# Mutating a nanobody against N(4)-acetylcytidine amidohydrolase

The target, N(4)-acetylcytidine amidohydrolase from Serratia proteamaculans: MSREITFFSRFEQDILAGRKTITIRDASESHFQPGEVLRVSRNEDNVFFCQIEVLSVTPVRLDGLTEQHARQENMSLGELKQVIKEIYPGLDELFVITFAKR

The starting nanobody: QVQLVETGGGLVQPGGSLRLSCTASGFTFSKYDMNWVRQAPGKGLEWLSLISGRSGSTSYADSVKGRFTISRDNAKNTLYLQMNSLQPDDTAVYFCARQPLIPVPKFTRKNGHWGQGTQVTVSS

Here is the predicted structure of the unmutated complex.
Amino acid sequence: MSREITFFSRFEQDILAGRKTITIRDASESHFQPGEVLRVSRNEDNVFFCQIEVLSVTPVRLDGLTEQHARQENMSLGELKQVIKEIYPGLDELFVITFAKR
Amino acid sequence: QVQLVETGGGLVQPGGSLRLSCTASGFTFSKYDMNWVRQAPGKGLEWLSLISGRSGSTSYADSVKGRFTISRDNAKNTLYLQMNSLQPDDTAVYFCARQPLIPVPKFTRKNGHWGQGTQVTVSS
């Protein structure tokens, strides 16, 4: 059974190059397991562009996000926390999915 | 507070053209990729086009390629959609939407910033 995940198209090159290796999601996408291979599509048009292998899924609180997480998202840590508050208002538990491009 | 306001919708005959505008406020417009999305009567949301905030690069759904042109004027905080060769099945409410800066499972009105929409009706 294929499992799927999407990213906005602007992340495609970074994922293909191995520069982006994490994604921060809410509990609705916390069910992936290490070793699982996911089909990756662009969020905008659902066009498949690669596969990734899940390496870990780690719960993190908003105040536990790090500068390394922020660099992966191409923003400062303060900015990352504000973006998450806008997207997931009132949510404190997040999940860092670490992955490798296949 | 983020606001997006679409204007320029209306009634047009088949083969006609319209230009939609979306005026943005409450955020640094040039930082965000911007989208046009439509919803036809009784149908789900259909993504149409995206324009990058940084590079200005564009992409289009197959259904509108060659007929629609997305553009932006960052100095005026305005997003545009030029729609040519309109047909009756282009009839819909058209929304501009600011793309989140990190990925989300589904890009919906619940987890993003969208305008109220503008009605486009293509009818003879």

Numbering is sequential along each chain, with no antibody scheme. Residues belong to the binder unless marked as the target's.

CDR3 dominates the starting interface. Its stretch from P100 to V104 lies against a largely hydrophobic surface that includes target F7, F8, F11, V83 and I87. Around it, K31, D33 and R98 form salt bridges with target E79, R10 and E86, respectively, while W47 and L50 rest against the loop carrying target E44.

All structures and outcomes here are computed predictions, not laboratory measurements. Each trial mutates the parent sequence, the best design so far.

## Trial 1

The mutations are D to Y at position 33, Q to E at 99, P to D at 103 and K to R at 106. D33 pairs with target R10, and Q99 touches target F8 and hydrogen-bonds to target R10 and E44. P103 lies against target F7 and F11, and K106 grazes target N43. The predicted consequence is strengthened binding, and this becomes the parent sequence.

Y33 now rests against target R10, and E99 takes over the salt bridge, despite sitting near the like charge of target E44. D103 keeps the aromatic contacts and hydrogen-bonds to the backbone of target F8, a residue V104 now also touches. R106 stays peripheral. The new polar contacts may explain the gain, but no mutation is isolated.

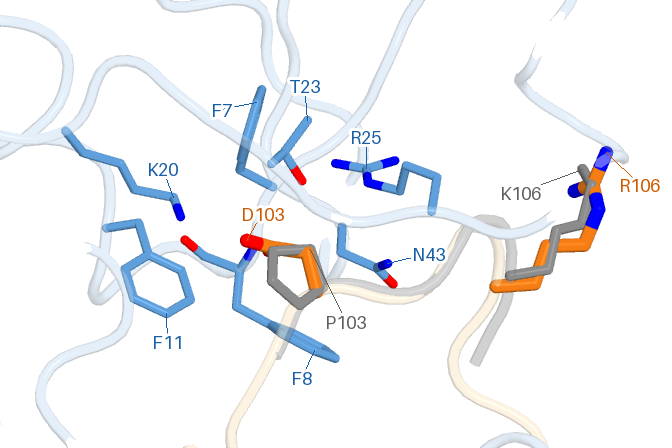
P to D at 103 and K to R at 106, with old side chains gray, new ones orange and target residues, including F7, F8, F11 and N43, blue. Each close-up shows one of several predicted models, with close polar atoms joined by dashes; the text goes by what most predictions agree on, which may be fewer bonds.

## Trial 2

V goes to S at position 104 and R to L at 106. V104 sits against target F8 and I87, while R106 only brushes target N43. Relative to the parent sequence, the pair makes the nanobody a poorer predicted binder.

S104 keeps a backbone hydrogen bond to target N43 but loses both hydrophobic contacts, and L106 remains marginal. Serine is probably too small and polar for this spot.

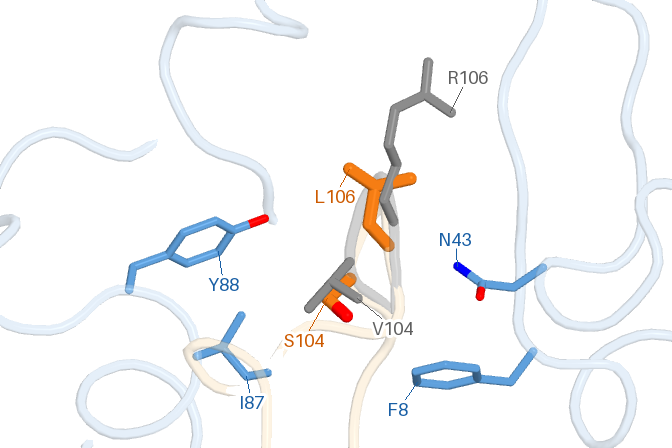
V to S at 104 and R to L at 106, near target F8, N43 and I87.

## Trial 3

This trial changes E to W at position 99 and P to H at 105. E99 pairs with target R10, and P105 touches target E29 and makes a backbone hydrogen bond to target T6. The variant is predicted to be far less able to bind.

W99 contacts target F8 and E44, and H105 hydrogen-bonds to target E29. However, position 99 loses its salt bridge, as does R98 with target E86. These losses plausibly outweigh the new contacts.

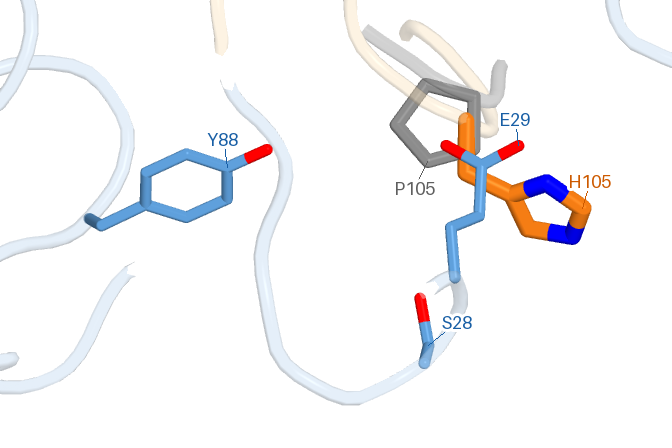
P to H at 105, near target S28, E29 and Y88.

## Trial 4

D becomes I at position 103 and V becomes D at 104. D103 hydrogen-bonds to the backbone of target F8, and V104 lies against target F8 and I87. The mutations are expected to lower affinity sharply.

The binder cannot be placed reliably, so its new contacts are unknown. Putting a charge on a hydrophobic surface while removing a hydrogen-bonding side chain is a plausible cause.

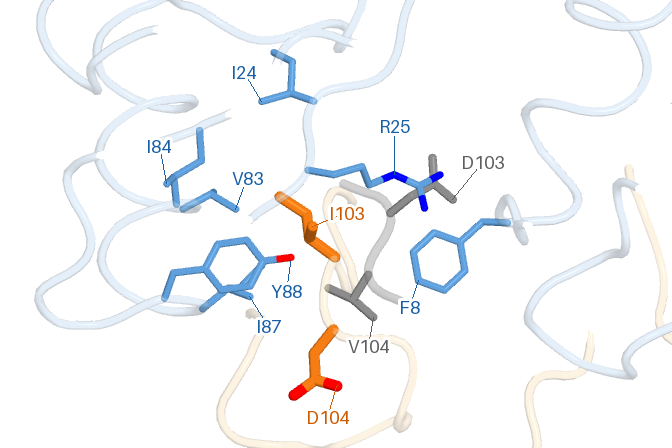
D to I at 103 and V to D at 104, with target F8, V83 and I87.

## Trial 5

The mutations are K to H at position 31, P to D at 100, P to Y at 105 and F to W at 107. K31 in CDR1 pairs with target E79, P100 touches target F8 and I87, P105 meets target E29, and F107 meets target F8. The computed consequence is greatly weakened binding.

No dependable binding geometry emerges. Removing two prolines may loosen CDR3, though the other mutations could contribute.

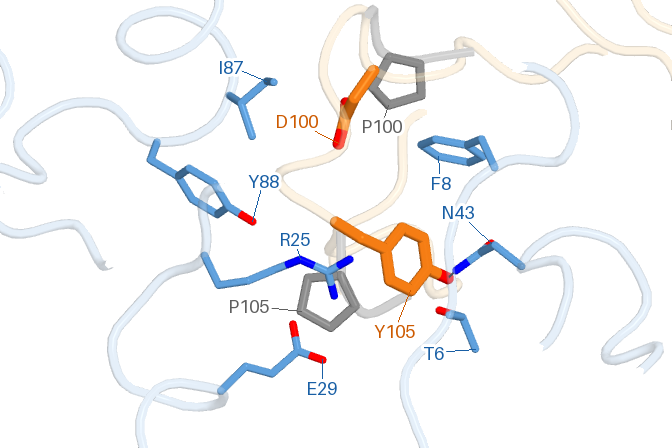
P to Y at 105 and P to D at 100, with target F8, E29 and I87.

## Trial 6

Late in CDR3, K goes to E at position 110 and N to Y at 111. K110 has no consistent partner, and N111 just reaches target I87. Relative to the parent sequence, the pair gives a slightly better predicted binder, and both mutations are carried forward.

Y111 settles against target Y88, E110 grazes target I87, and F107 gains a backbone hydrogen bond to target N43. The added aromatic contact seems the likeliest contributor.

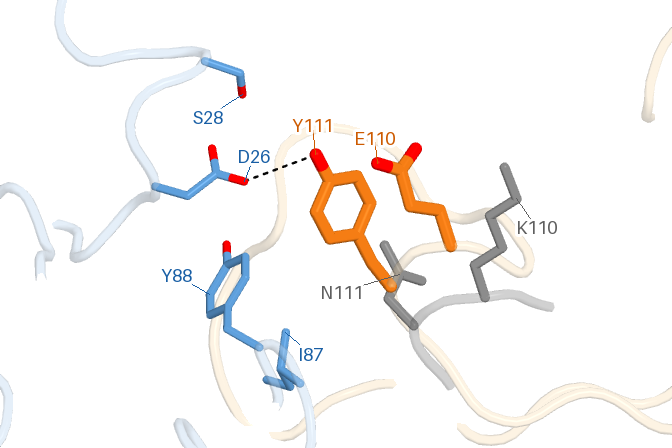
N to Y at 111 and K to E at 110, near target D26, I87 and Y88.

## Trial 7

P becomes L at position 105 and F becomes M at 107. P105 contacts target T6 and E29, and F107 contacts target F8 and N43. The variant is modelled as much less able to bind.

L105 moves onto target F8, while M107 hardly engages. P100 loses target I87, and D103 loses its hydrogen bond to target F8. Such scattered changes suggest that the whole loop sits differently.

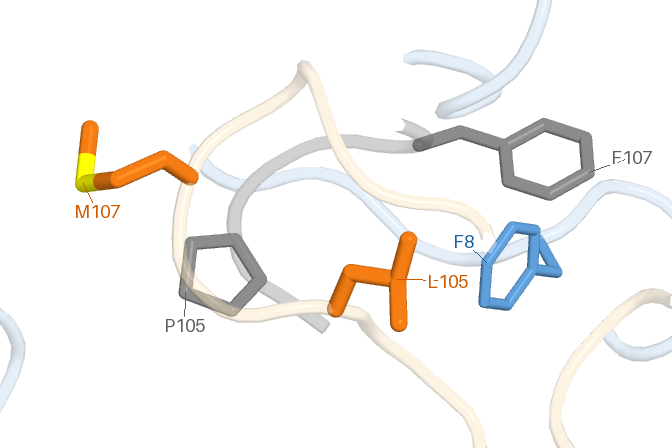
P to L at 105 and F to M at 107 near target F8, with the old binder laid onto the new pose.

## Trial 8

This trial changes Y to W at position 33 and P to I at 105. Y33 leans on target R10, and P105 meets target T6 and E29. The pair is expected to lower affinity.

W33 reaches target S9 as well as R10. I105 keeps target E29 but loses the backbone bond to target T6, and P100 again leaves target I87. Proline's hold on loop shape may matter more than added surface.

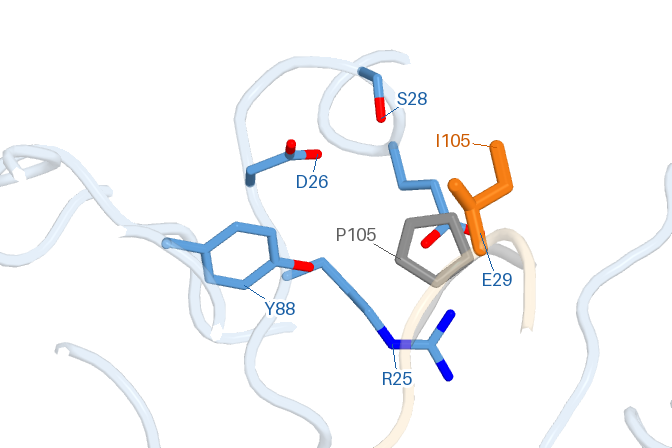
P to I at 105, near target R25, S28 and E29.

## Trial 9

D goes to N at position 103 and R to K at 106. D103 contacts target F7, F11 and the F8 backbone, while R106 skims target N43. The predicted consequence is roughly preserved binding, and the parent sequence stays.

Both new residues reproduce the old contacts. Position 103 therefore appears not to need a negative charge, since an amide of similar shape makes the same backbone contact.

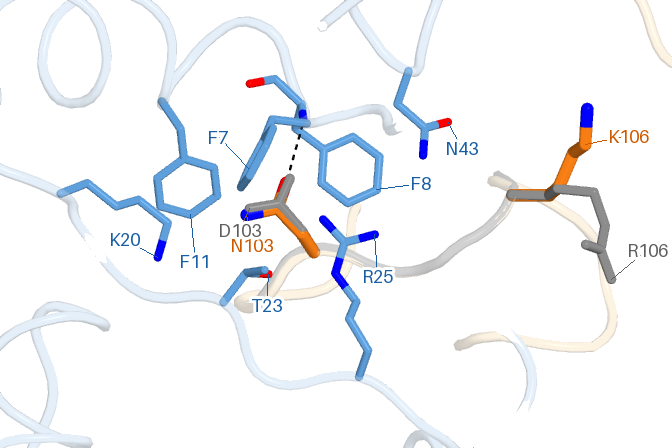
D to N at 103 and R to K at 106, near target F7, F8, F11 and N43.

## Trial 10

The mutations are K to H at position 31, P to D at 100, I to M at 102 and R to T at 106. K31 pairs with target E79, P100 touches target F8 and I87, I102 nestles among target E73, V83 and I87, and R106 grazes target N43. Relative to the parent sequence, the result is a far poorer predicted binder.

The complex is too uncertain for contacts to be read. H31 and D100 recur from trial 5, casting suspicion on either or both.

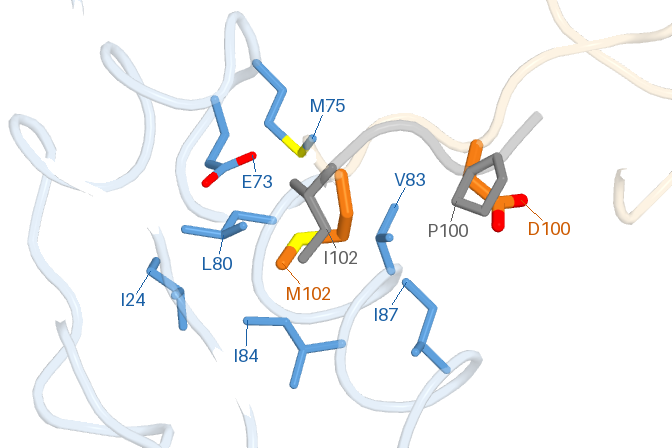
I to M at 102 and P to D at 100, with target E73, V83 and I87.

## Trial 11

E becomes G at position 99 and P becomes R at 105. E99 touches target F8 and pairs with target R10, and P105 lies against target E29. The variant is predicted to be far less able to bind.

Its placement is unreliable. Glycine cannot form the salt bridge, and both mutations may make CDR3 more flexible.

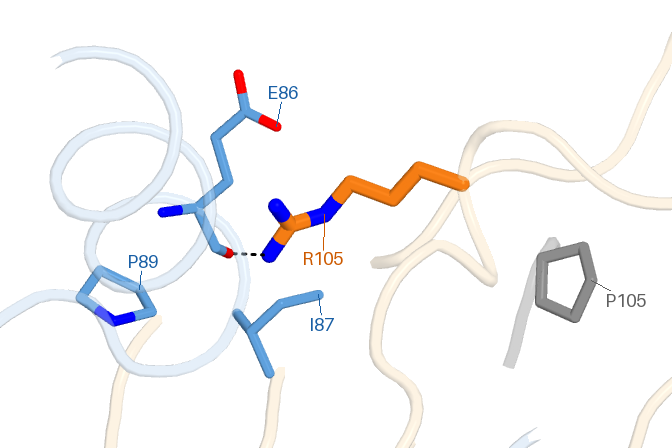
P to R at 105 with target E86, I87 and P89, the old binder laid onto the new pose.

## Trial 12

P goes to Y at position 100 and V to M at 104. Both old residues press against target F8 and I87. The mutations are expected to lower affinity greatly.

Y100 keeps the proline's contacts, but M104 shifts to target I24, R25 and Y88. W47 loses target D45, and L50 loses target E44. The extra bulk may push the binder out of its seat.

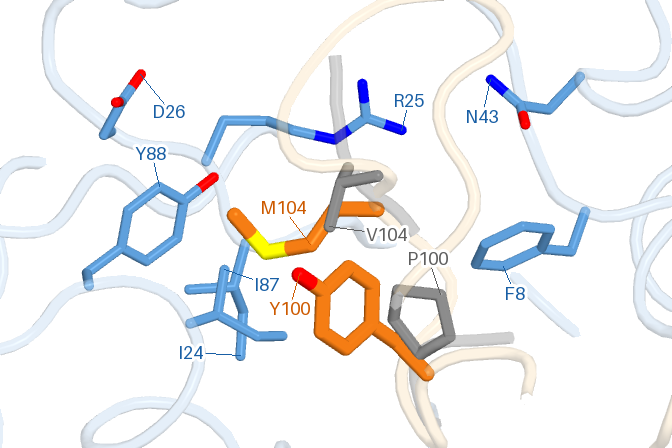
V to M at 104 and P to Y at 100, near target F8, I24, R25, I87 and Y88.

## Trial 13

This trial changes S to T at position 57 in CDR2 and G to A at 112 in CDR3. Neither old residue touches the target consistently. The computed consequence is slightly strengthened binding, and this becomes the parent sequence.

Neither new residue makes steady contact, so contacts do not explain the gain.

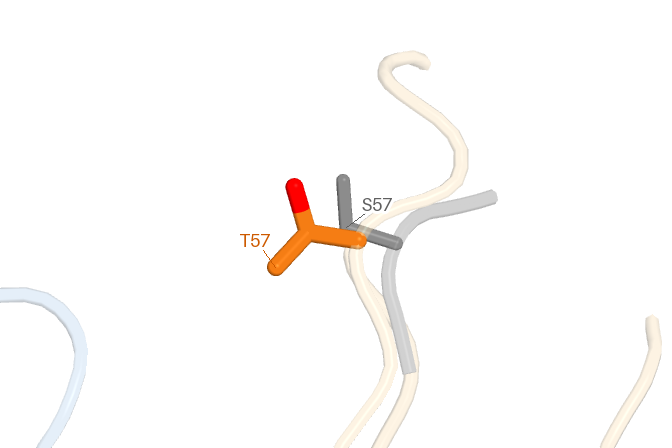
S to T at 57, with no target residue close enough to draw.

## Trial 14

Y becomes D at position 33 and Y becomes H at 111. In the current parent sequence, Y33 rests on target R10, and Y111 touches target I87 and Y88 and hydrogen-bonds to target D26. The pair gives an about equivalent predicted binder and is not carried forward.

D33 scarcely reaches target R10. H111 lacks the hydrogen bond but still lies against target I87 and Y88, which may be sufficient.

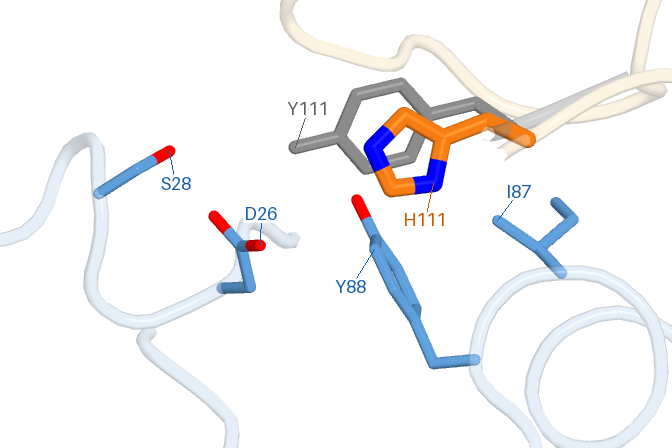
Y to H at 111, near target D26, I87 and Y88.

## Trial 15

Y goes to V at position 33 and P to S at 105. Y33 contacts target R10, and P105 contacts target E29. The variant is modelled as far less able to bind.

V33 only brushes target R10, while S105 retains target E29. D103 loses a salt bridge that it makes with target K20 in the parent sequence, and F107 loses its backbone bond to target N43. Trial 14 tolerates these same losses, so the missing rigidity of proline is a likelier cause.

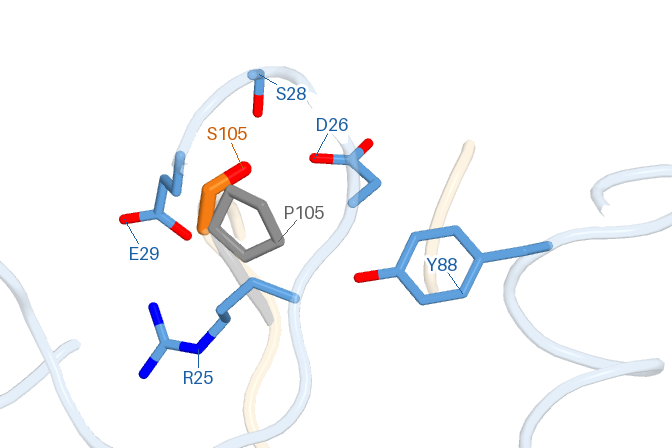
P to S at 105, near target R25, S28 and E29.

## What the target favors

The best design comes from trial 13 and combines the mutations of trials 1, 6 and 13. It is predicted to bind far better than the start, with a confidently modelled interface.

Its sequence: QVQLVETGGGLVQPGGSLRLSCTASGFTFSKYYMNWVRQAPGKGLEWLSLISGRSGTTSYADSVKGRFTISRDNAKNTLYLQMNSLQPDDTAVYFCAREPLIDVPRFTREYAHWGQGTQVTVSS

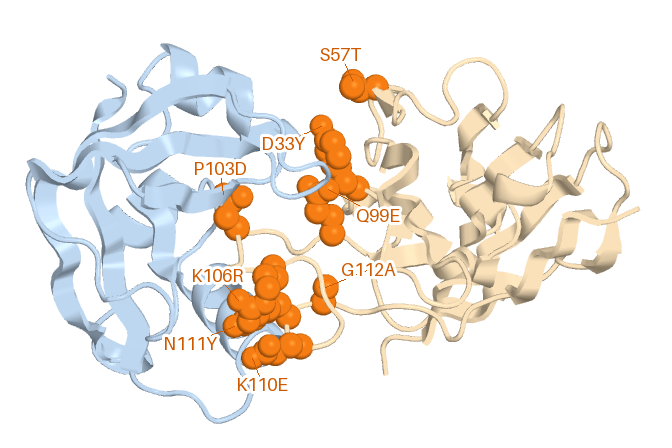
The final complex, with the target pale blue, the binder pale orange and side chains that differ from the start as orange spheres.

The predictions favor a compact, hydrophobic CDR3 core, with P100, L101, I102 and V104 covering target F8, V83 and I87, and F107 adding to the contact with target F8. They also favor proline at 105: every variant replacing it fares worse, although each carries other mutations.

Around that core, the favored design places an acid at 99 for target R10, a small hydrogen-bonding residue at 103 (D, with N comparable) for the backbone of target F8, and a ring at 111 for target Y88. Basic K31 and R98 face target E79 and E86. Position 33 appears to accept Y or D, and position 106 either R or K.

Judging from combined mutations, the predictions argue against replacing P100 or P105, putting W or G at 99, or making position 104 polar, charged or longer than valine.